A minibinder against a Sphingomonas nuclear transport factor 2 family protein

An arginine in a glycine-rich loop was the landmark of this site on the target, a nuclear transport factor 2 family protein from Sphingomonas. Beside the loop lay a helix bearing a tryptophan. None of these binders was made or assayed; all structures and binding effects were predictions.

The target sequence was: MEDGMDGDLRAVIEEWHRVVNEGDVTVARTIVTDDVEVGGPRGSASGVDAFISWIESAGIHLEPVAWHPLPDAGVVVEQRASRPGGGRSAEQHPIPVVTLFKLRGDRIAGSWRFDTVREALVYPAAVQ

The starting binder, 64 residues long, was: SEEERRMYRALLGLMFRINFLLDELVKYLEREGDVEDPEAYVSLSGNTITVTITLRPRRGRRRR

Backbone model:
């Protein structure tokens, strides 16, 4: 359910998914802020190079399946994650994961991975 | 350089693994430990990973 979600925010996050899935590091540099945070519940790394390095090493395919808009340019996105080329499970069953996004202007200022929507919703960046 | 990128990628991967392990630790301590508001943080800056874990005794609790 995407009622009330800004179409521009959705477009940027959809492009983020394409960039991650395709490894499009040239475009990746254009969709994040200079100080983008990439992390999870207990910390993050900052900077475009952190995002690029994550894309290059993750080997992950992320398909968005549900969108939960938040105030102040935030969105929690439920995703199906798979690793087509090298995960230990190497497996056929995509798993549910969650990413919290925060935007600044038309760029992603942060992306943090969680196991559940509830964890994402209580993370400090989600409530600020 | 290629070597610098490879090293940074390895450090970033380690930071994410520690992130996940710290989250599991905090959940365990909240459920089973004799600590209050356990805190854990990992950060990567340059080529240094910093891990901070803060544990405070749970007030008014007794072990059995």
């Amino acid at each position: 359910m995407e009622d009330g979600m800004d179409g521009d925010l959705r477009a940027v996050i959809e492009e983020w998914h394409r960039v991650v899935n395709e490894g499009d590091v040239t475009v990746a540099r254009t969709i994040v802020t200079d100080d983008v945070e990439v992390g999870g519940p207990r910390g993050s790394a900052s900077g475009v190079d952190a995002f690029i390095s994550w894309i290059e090493s993750a080997g992950i395919h992320l398909e968005p399946v549900a969108w939960h808009p938040l105030p102040d340019a935030g969105v929690v996105v439920e995703q199906r994650a798979s690793r087509p080329g090298g995960g230990r499970s190497a497996e056929q069953h995509p798993i549910p994961v969650v990413t919290l996004f925060k935007l600044r202007g038309d760029r992603i200022a942060g992306s943090w991975r969680f196991d559940t929507v509830r964890e994402a919703l209580v993370y400090p960046a989600a409530v600020q | 350089s290629e070597e610098e990128r490879r090293m940074y990628r390895a450090l970033l991967g380690l930071m994410f693994r520690i992130n996940f392990l710290l989250d599991e630790l905090v959940k365990y301590l909240e459920r089973e430990g004799d600590v209050e508001d356990p805190e854990a943080y990992v950060s990567l800056s340059g080529n240094t990973i910093t891990v901070t874990i803060t544990l405070r005794p749970r007030r008014g609790r007794r072990r059995r």

The binder's first helix lay across the target's loop (Val38 to Ser46) and the adjoining helix, while its first strand met the loop at Arg42. Each mutant was compared with the parent, meaning the best design up to that point.

The first mutation, p.Lys27Arg, changed a binder helix residue that formed a salt bridge with target Glu119. It was predicted to weaken binding and was dropped. The arginine paired with target Asp115 instead, the binder shifted, and its Tyr8 left the target helix. Keeping the charge apparently did not preserve the geometry.

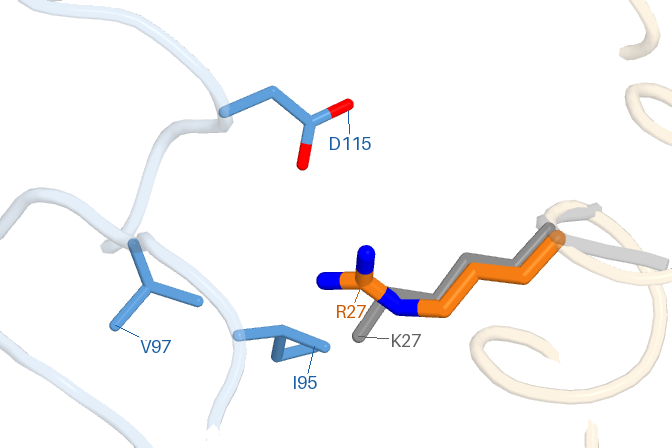
The p.Lys27Arg site, with the old side chain in gray overlaid on the new pose, the new one in orange, and target Ile95, Val97 and Asp115 in blue. Here and below, any dashes link polar atoms that lie close in one sampled model; the discussion ignores those that don't recur across predictions.

In p.Asn19Pro, proline replaced a helix asparagine that touched target Gly40 and Arg42 and hydrogen-bonded to the backbone of Arg42 and Gly43. The modelled interface deteriorated sharply, and no reliable placement of the binder emerged. Proline cannot donate hydrogen bonds, so it probably both disturbed the helix and gave up the hold on the loop.

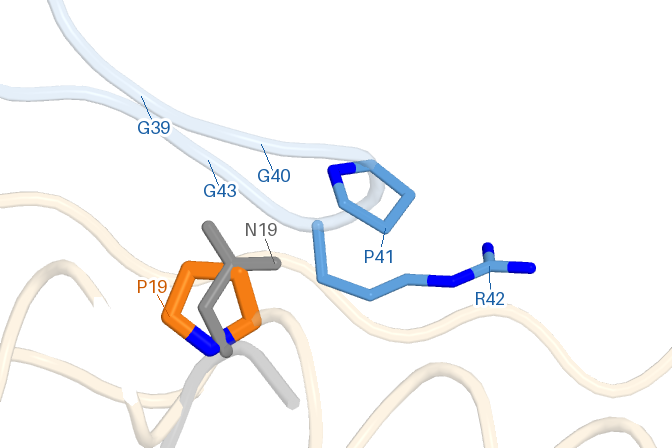
The p.Asn19Pro mutant overlaid on the parent's pose, beside target Gly39 to Gly43.

Binder Arg9, early in the helix, made a salt bridge with target Glu56. With p.Arg9Asn, predicted binding was essentially unchanged, and the parent stayed. The asparagine hydrogen-bonded to target Ser53, suggesting that the salt bridge was either worth little or easily replaced.

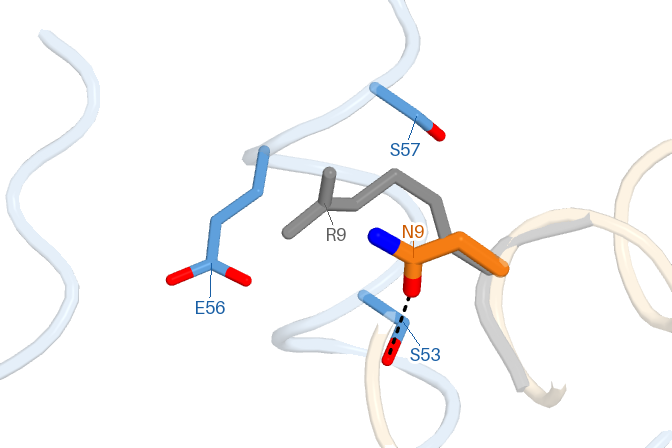
The p.Arg9Asn site with target Ser53, Glu56 and Ser57.

Further along the helix, p.Val26Tyr enlarged a residue that rested against target Arg42. This was computed to be unfavorable. Tyrosine still touched Arg42, but binder Tyr8 lost its contacts with the target helix and binder Leu12 left target Trp54. The extra bulk may have altered how the helix was seated.

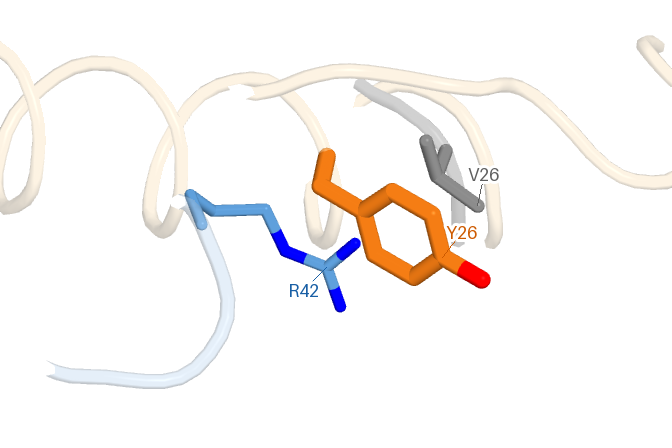
The p.Val26Tyr site beside target Arg42.

Binder Leu22, one turn earlier, also leaned on target Arg42. The mutation p.Leu22His was expected to hurt binding badly, and it left the arrangement of the complex uncertain. A polar, rigid ring may have been a poor substitute for an aliphatic side chain here, though there were no dependable contacts to confirm this.

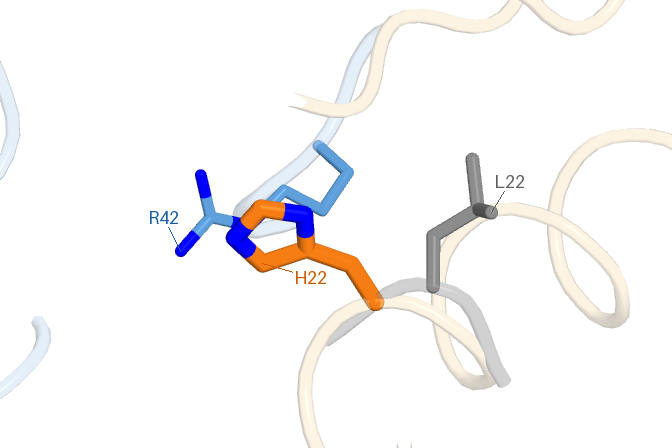
The p.Leu22His mutant superimposed on the parent's pose, with target Arg42.

The mutation p.Phe16Ile removed a ring that reached from the binder helix to target Val38, Gly39 and Trp54. It was predicted to weaken binding greatly, and the binder could not be placed with confidence. Isoleucine is hydrophobic too, but being shorter and branched near the backbone, it probably could not fill the space between the target's loop and helix.

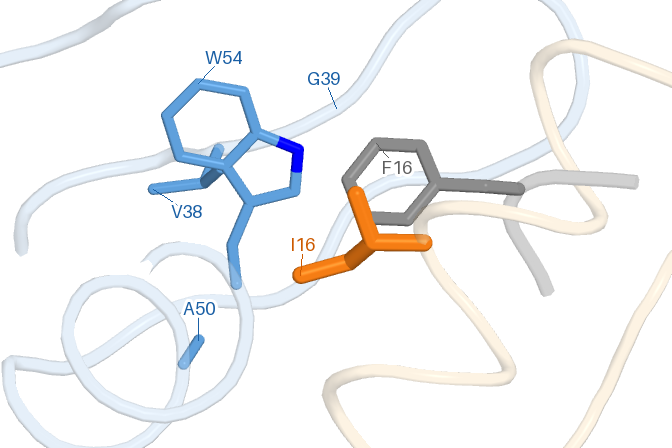
The p.Phe16Ile site among target Val38, Gly39, Ala50 and Trp54.

On the binder's strand, Val42 shared a backbone-to-backbone hydrogen bond with target Arg42. The change p.Val42Tyr was computed to be strongly unfavorable, with no trustworthy bound structure. Tyrosine has the same backbone groups, so that contact alone did not explain the result; the large ring may have crowded the strand out of position.

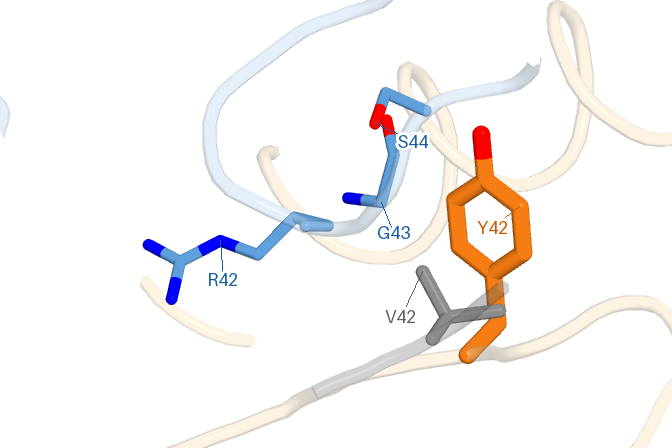
The binder's p.Val42Tyr site opposite target Arg42, Gly43 and Ser44.

With p.Leu22Val, the binder leucine lying against target Arg42 was shortened. The change was expected neither to help nor to hurt, and leucine was retained. Valine made no lasting contact with the target, while binder Arg5 gained a salt bridge to target Asp49. Read alongside the histidine mutant, this suggested that aliphatic character mattered more here than touching Arg42.

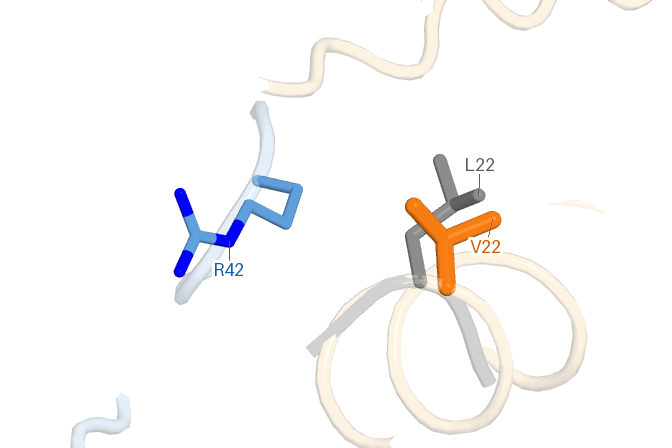
The p.Leu22Val site near target Arg42, with the parent overlaid on the new pose.

Next, p.Arg9Tyr put an aromatic ring in place of the arginine paired with target Glu56. The modelled interface was about as good as before, and the mutation was not kept. Tyrosine hydrogen-bonded to target Asp49 and, through its backbone, to Ser53. Such different side chains performing alike suggested a permissive position.

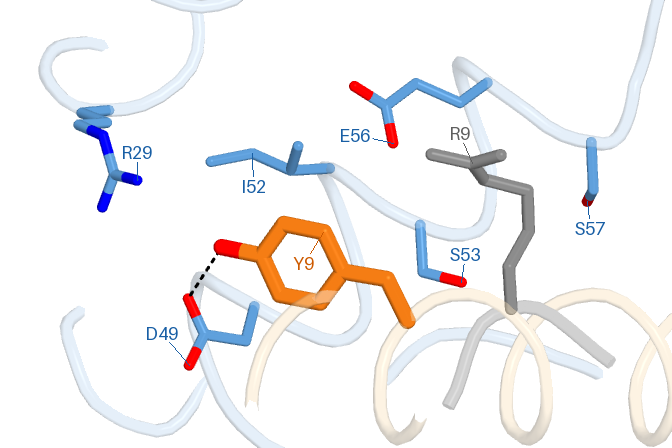
The p.Arg9Tyr site with target Arg29, Asp49, Ile52, Ser53, Glu56 and Ser57.

Binder Met15, in the helix, touched target Ser44. The mutation p.Met15Phe was predicted to strengthen binding, and this mutant became the parent. The ring covered target Gly43, Ser44 and Ala45, while binder Val42 and Leu44 gained packing against target Arg42 and Ala45, respectively. Small residues leave a loop's backbone exposed, offering a surface that probably suited a broad, flat ring.

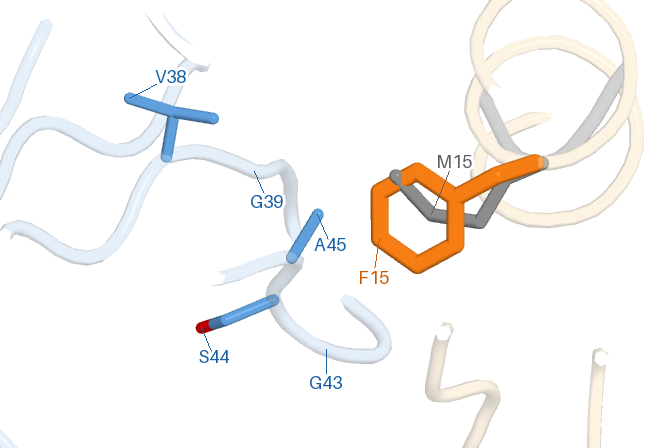
The p.Met15Phe site with target Val38, Gly39, Gly43, Ser44 and Ala45.

Near the start of the helix, p.Tyr8Arg replaced a ring that lay on target Ala50 and Ser53. The computed effect was neutral, so tyrosine stayed. The arginine formed a salt bridge with target Asp49 and a hydrogen bond to the backbone of Ser46, but binder Leu12 and Phe16 lost contact with target Trp54 and Gly39, respectively. The polar gains may have been offset by the lost packing.

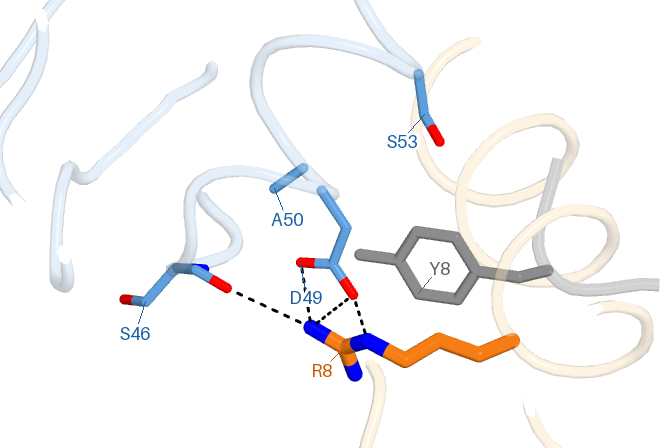
The p.Tyr8Arg site with target Ser46, Asp49, Ala50 and Ser53.

The mutation p.Phe20Tyr added a hydroxyl to a helix residue that sat against target Pro41 and Arg113 in the parent. The modelled interface improved, and the change was carried forward with Phe15. Tyrosine stayed on Pro41 and hydrogen-bonded to the backbone of Arg113, in a target strand; binder Leu44 also gained a backbone hydrogen bond with target Ser44. The hydroxyl probably added an anchor without sacrificing the ring's fit against proline.

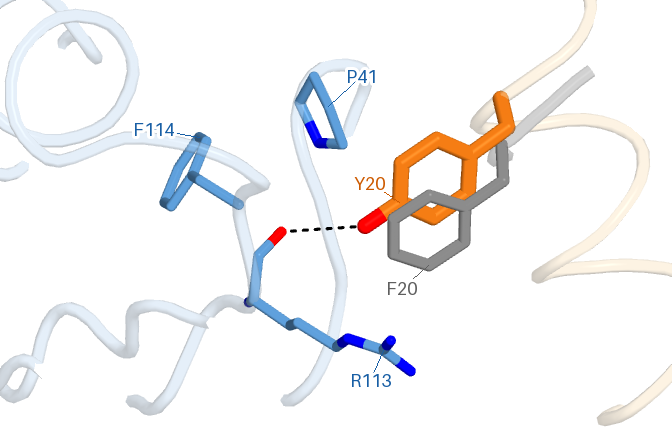
The p.Phe20Tyr site beside target Pro41, Arg113 and Phe114.

In this parent, binder Phe15 covered target Gly39, Gly43, Ser44 and Ala45. Introducing p.Phe15Glu was expected to hurt severely, and no credible binding arrangement was found. The likely cost was twofold: the ring was gone, and a charge faced a surface with no opposite charge to compensate for shedding water.

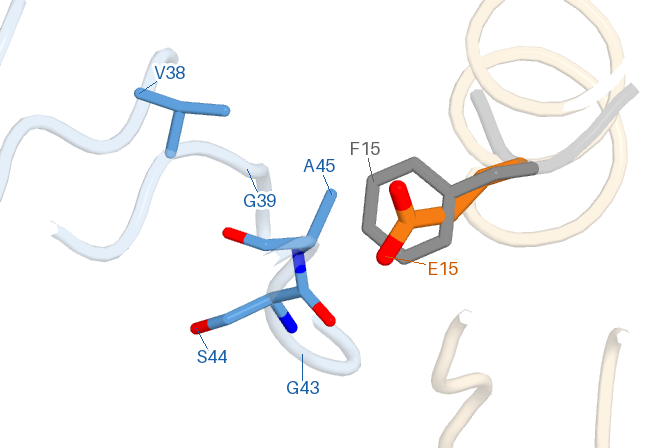
The p.Phe15Glu mutant overlaid on the parent's pose, with target Val38, Gly39 and Gly43 to Ala45.

In p.Phe15Ile, the same loop-covering ring gave way to a branched hydrophobic side chain. Binding was predicted to weaken, though less than with glutamate. Isoleucine only grazed target Gly43 and Ser44, which suggested that the position needed reach and flatness as well as hydrophobicity.

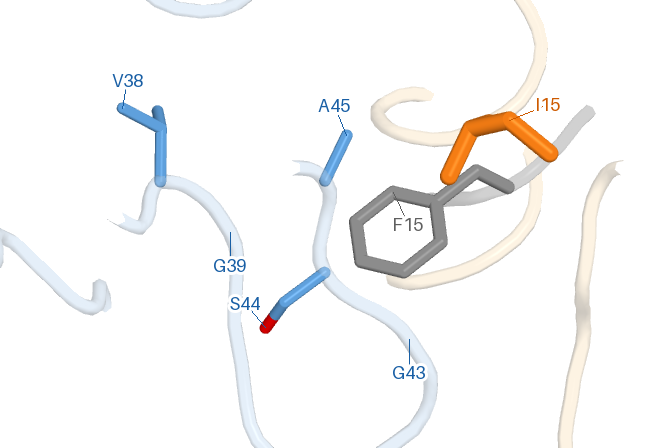
The p.Phe15Ile site facing target Val38, Gly39 and Gly43 to Ala45.

The mutation p.Asn19Glu lengthened and charged the binder residue that had hydrogen-bonded to the backbone of target Arg42 and Gly43. It was computed to be favorable and joined Phe15 and Tyr20 in the parent. Glutamate lay along target Gly40, Arg42 and Gly43, keeping the hydrogen bond to Arg42 but not that to Gly43. The binder shifted, bringing its Phe16 against target Val38 and Ala50 while its Tyr8 left the target helix. The longer reach, or a negative charge near Arg42, may have helped, although the glutamate formed no salt bridge.

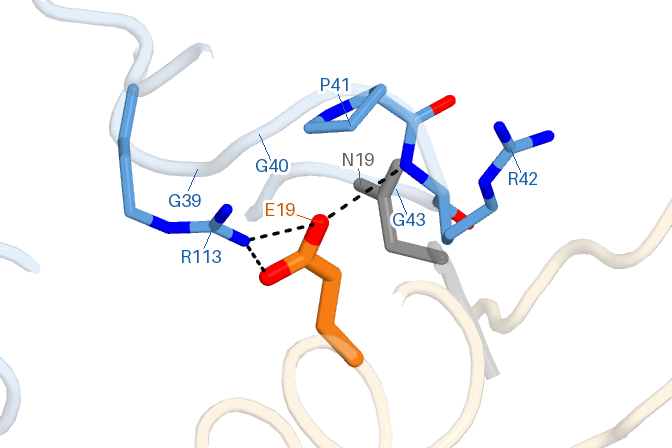
The p.Asn19Glu site with target Gly39 to Gly43 and Arg113.

Binder Phe16 now nestled among target Val38, Ala50, Ser53 and Trp54. With p.Phe16Ser, the modelled interface deteriorated drastically, leaving the binder's position unresolved. A small polar side chain presumably left this largely hydrophobic patch unfilled. Like isoleucine earlier, serine pointed to a need for the large ring.

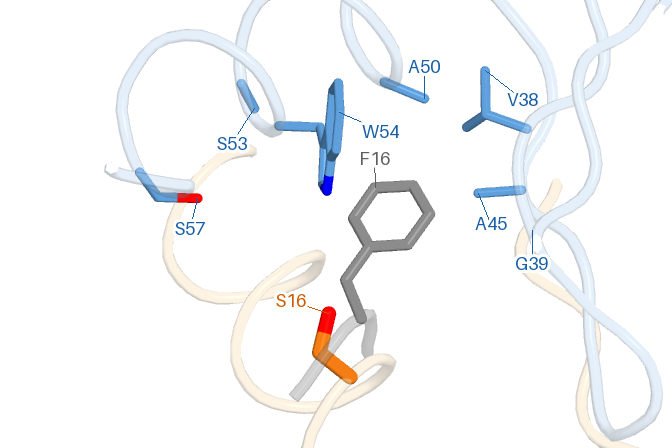
The p.Phe16Ser site with nearby target residues, including Val38, Ala50, Ser53 and Trp54.

At the far end of the helix, p.Glu32Ala removed a charge that had no stable contact with the target. Predicted binding hardly moved, and the parent was kept. Alanine did not engage the target either, as suited a position outside the interface.

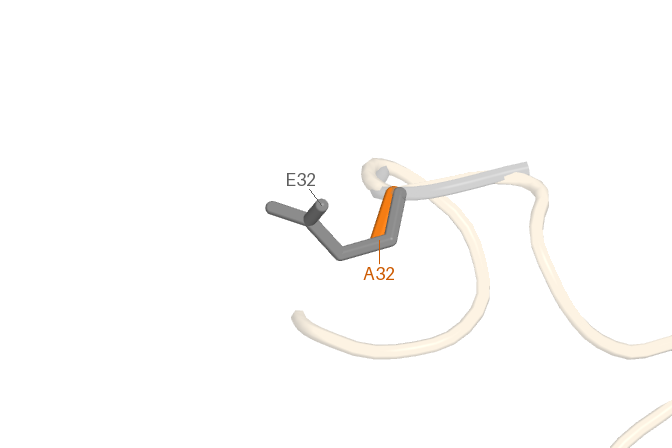
The p.Glu32Ala site, with no target residue near enough to draw.

The mutation p.Tyr41Phe took the hydroxyl from a binder strand residue that lay against target Arg42. It was computed to make no real difference and was not adopted. Phenylalanine kept the contact, so the ring was probably the useful part.

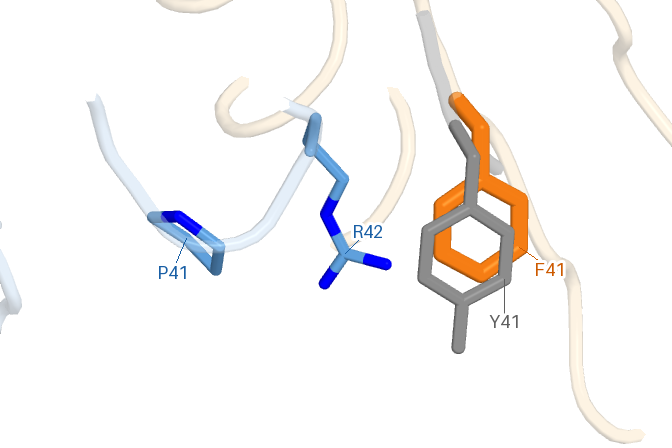
The binder's p.Tyr41Phe site beside target Pro41 and Arg42.

The best design overall carried p.Met15Phe, p.Asn19Glu and p.Phe20Tyr. It was predicted to bind far better than the starting binder, and its interface was modelled with confidence.

Its sequence was: SEEERRMYRALLGLFFRIEYLLDELVKYLEREGDVEDPEAYVSLSGNTITVTITLRPRRGRRRR

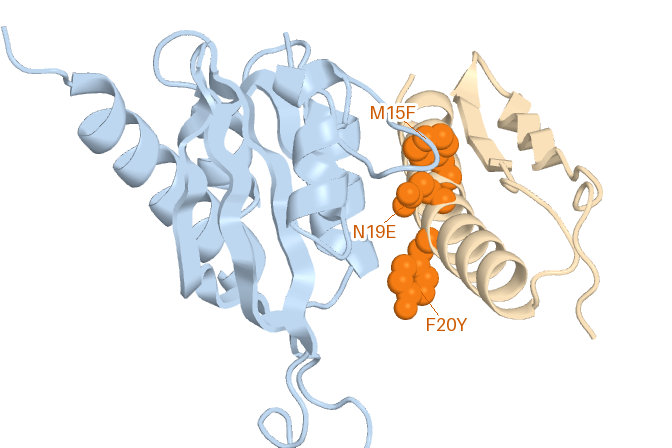
The whole final complex, with the target in pale blue, the binder in pale orange and the side chains that differ from the start as orange spheres.

Above all, the predictions favored a close fit around the target's glycine-rich loop. They preferred phenylalanine at binder position 15, lying over target Gly43 to Ala45, and at position 16, between target Val38 and Trp54. Glutamate was favored at position 19, where it hydrogen-bonded to the loop backbone. Tyrosine was preferred at position 20, although its contacts were no longer evident in the final model. Target Arg42 ended up surrounded by binder Leu22, Val26 and Tyr41, with a salt bridge from Asp23 and a backbone hydrogen bond from Val42, while binder Lys27 paired with target Asp115.

Around that arginine, the predictions favored an aliphatic residue at binder position 22 and valine over tyrosine at 26 and 42, and they accepted either ring at 41. Positions 8, 9 and 32 tolerated the changes tried, without gain. The changes to avoid, by these predictions, were loss of the ring at 15 or 16, proline at 19, histidine at 22 and arginine in place of lysine at 27.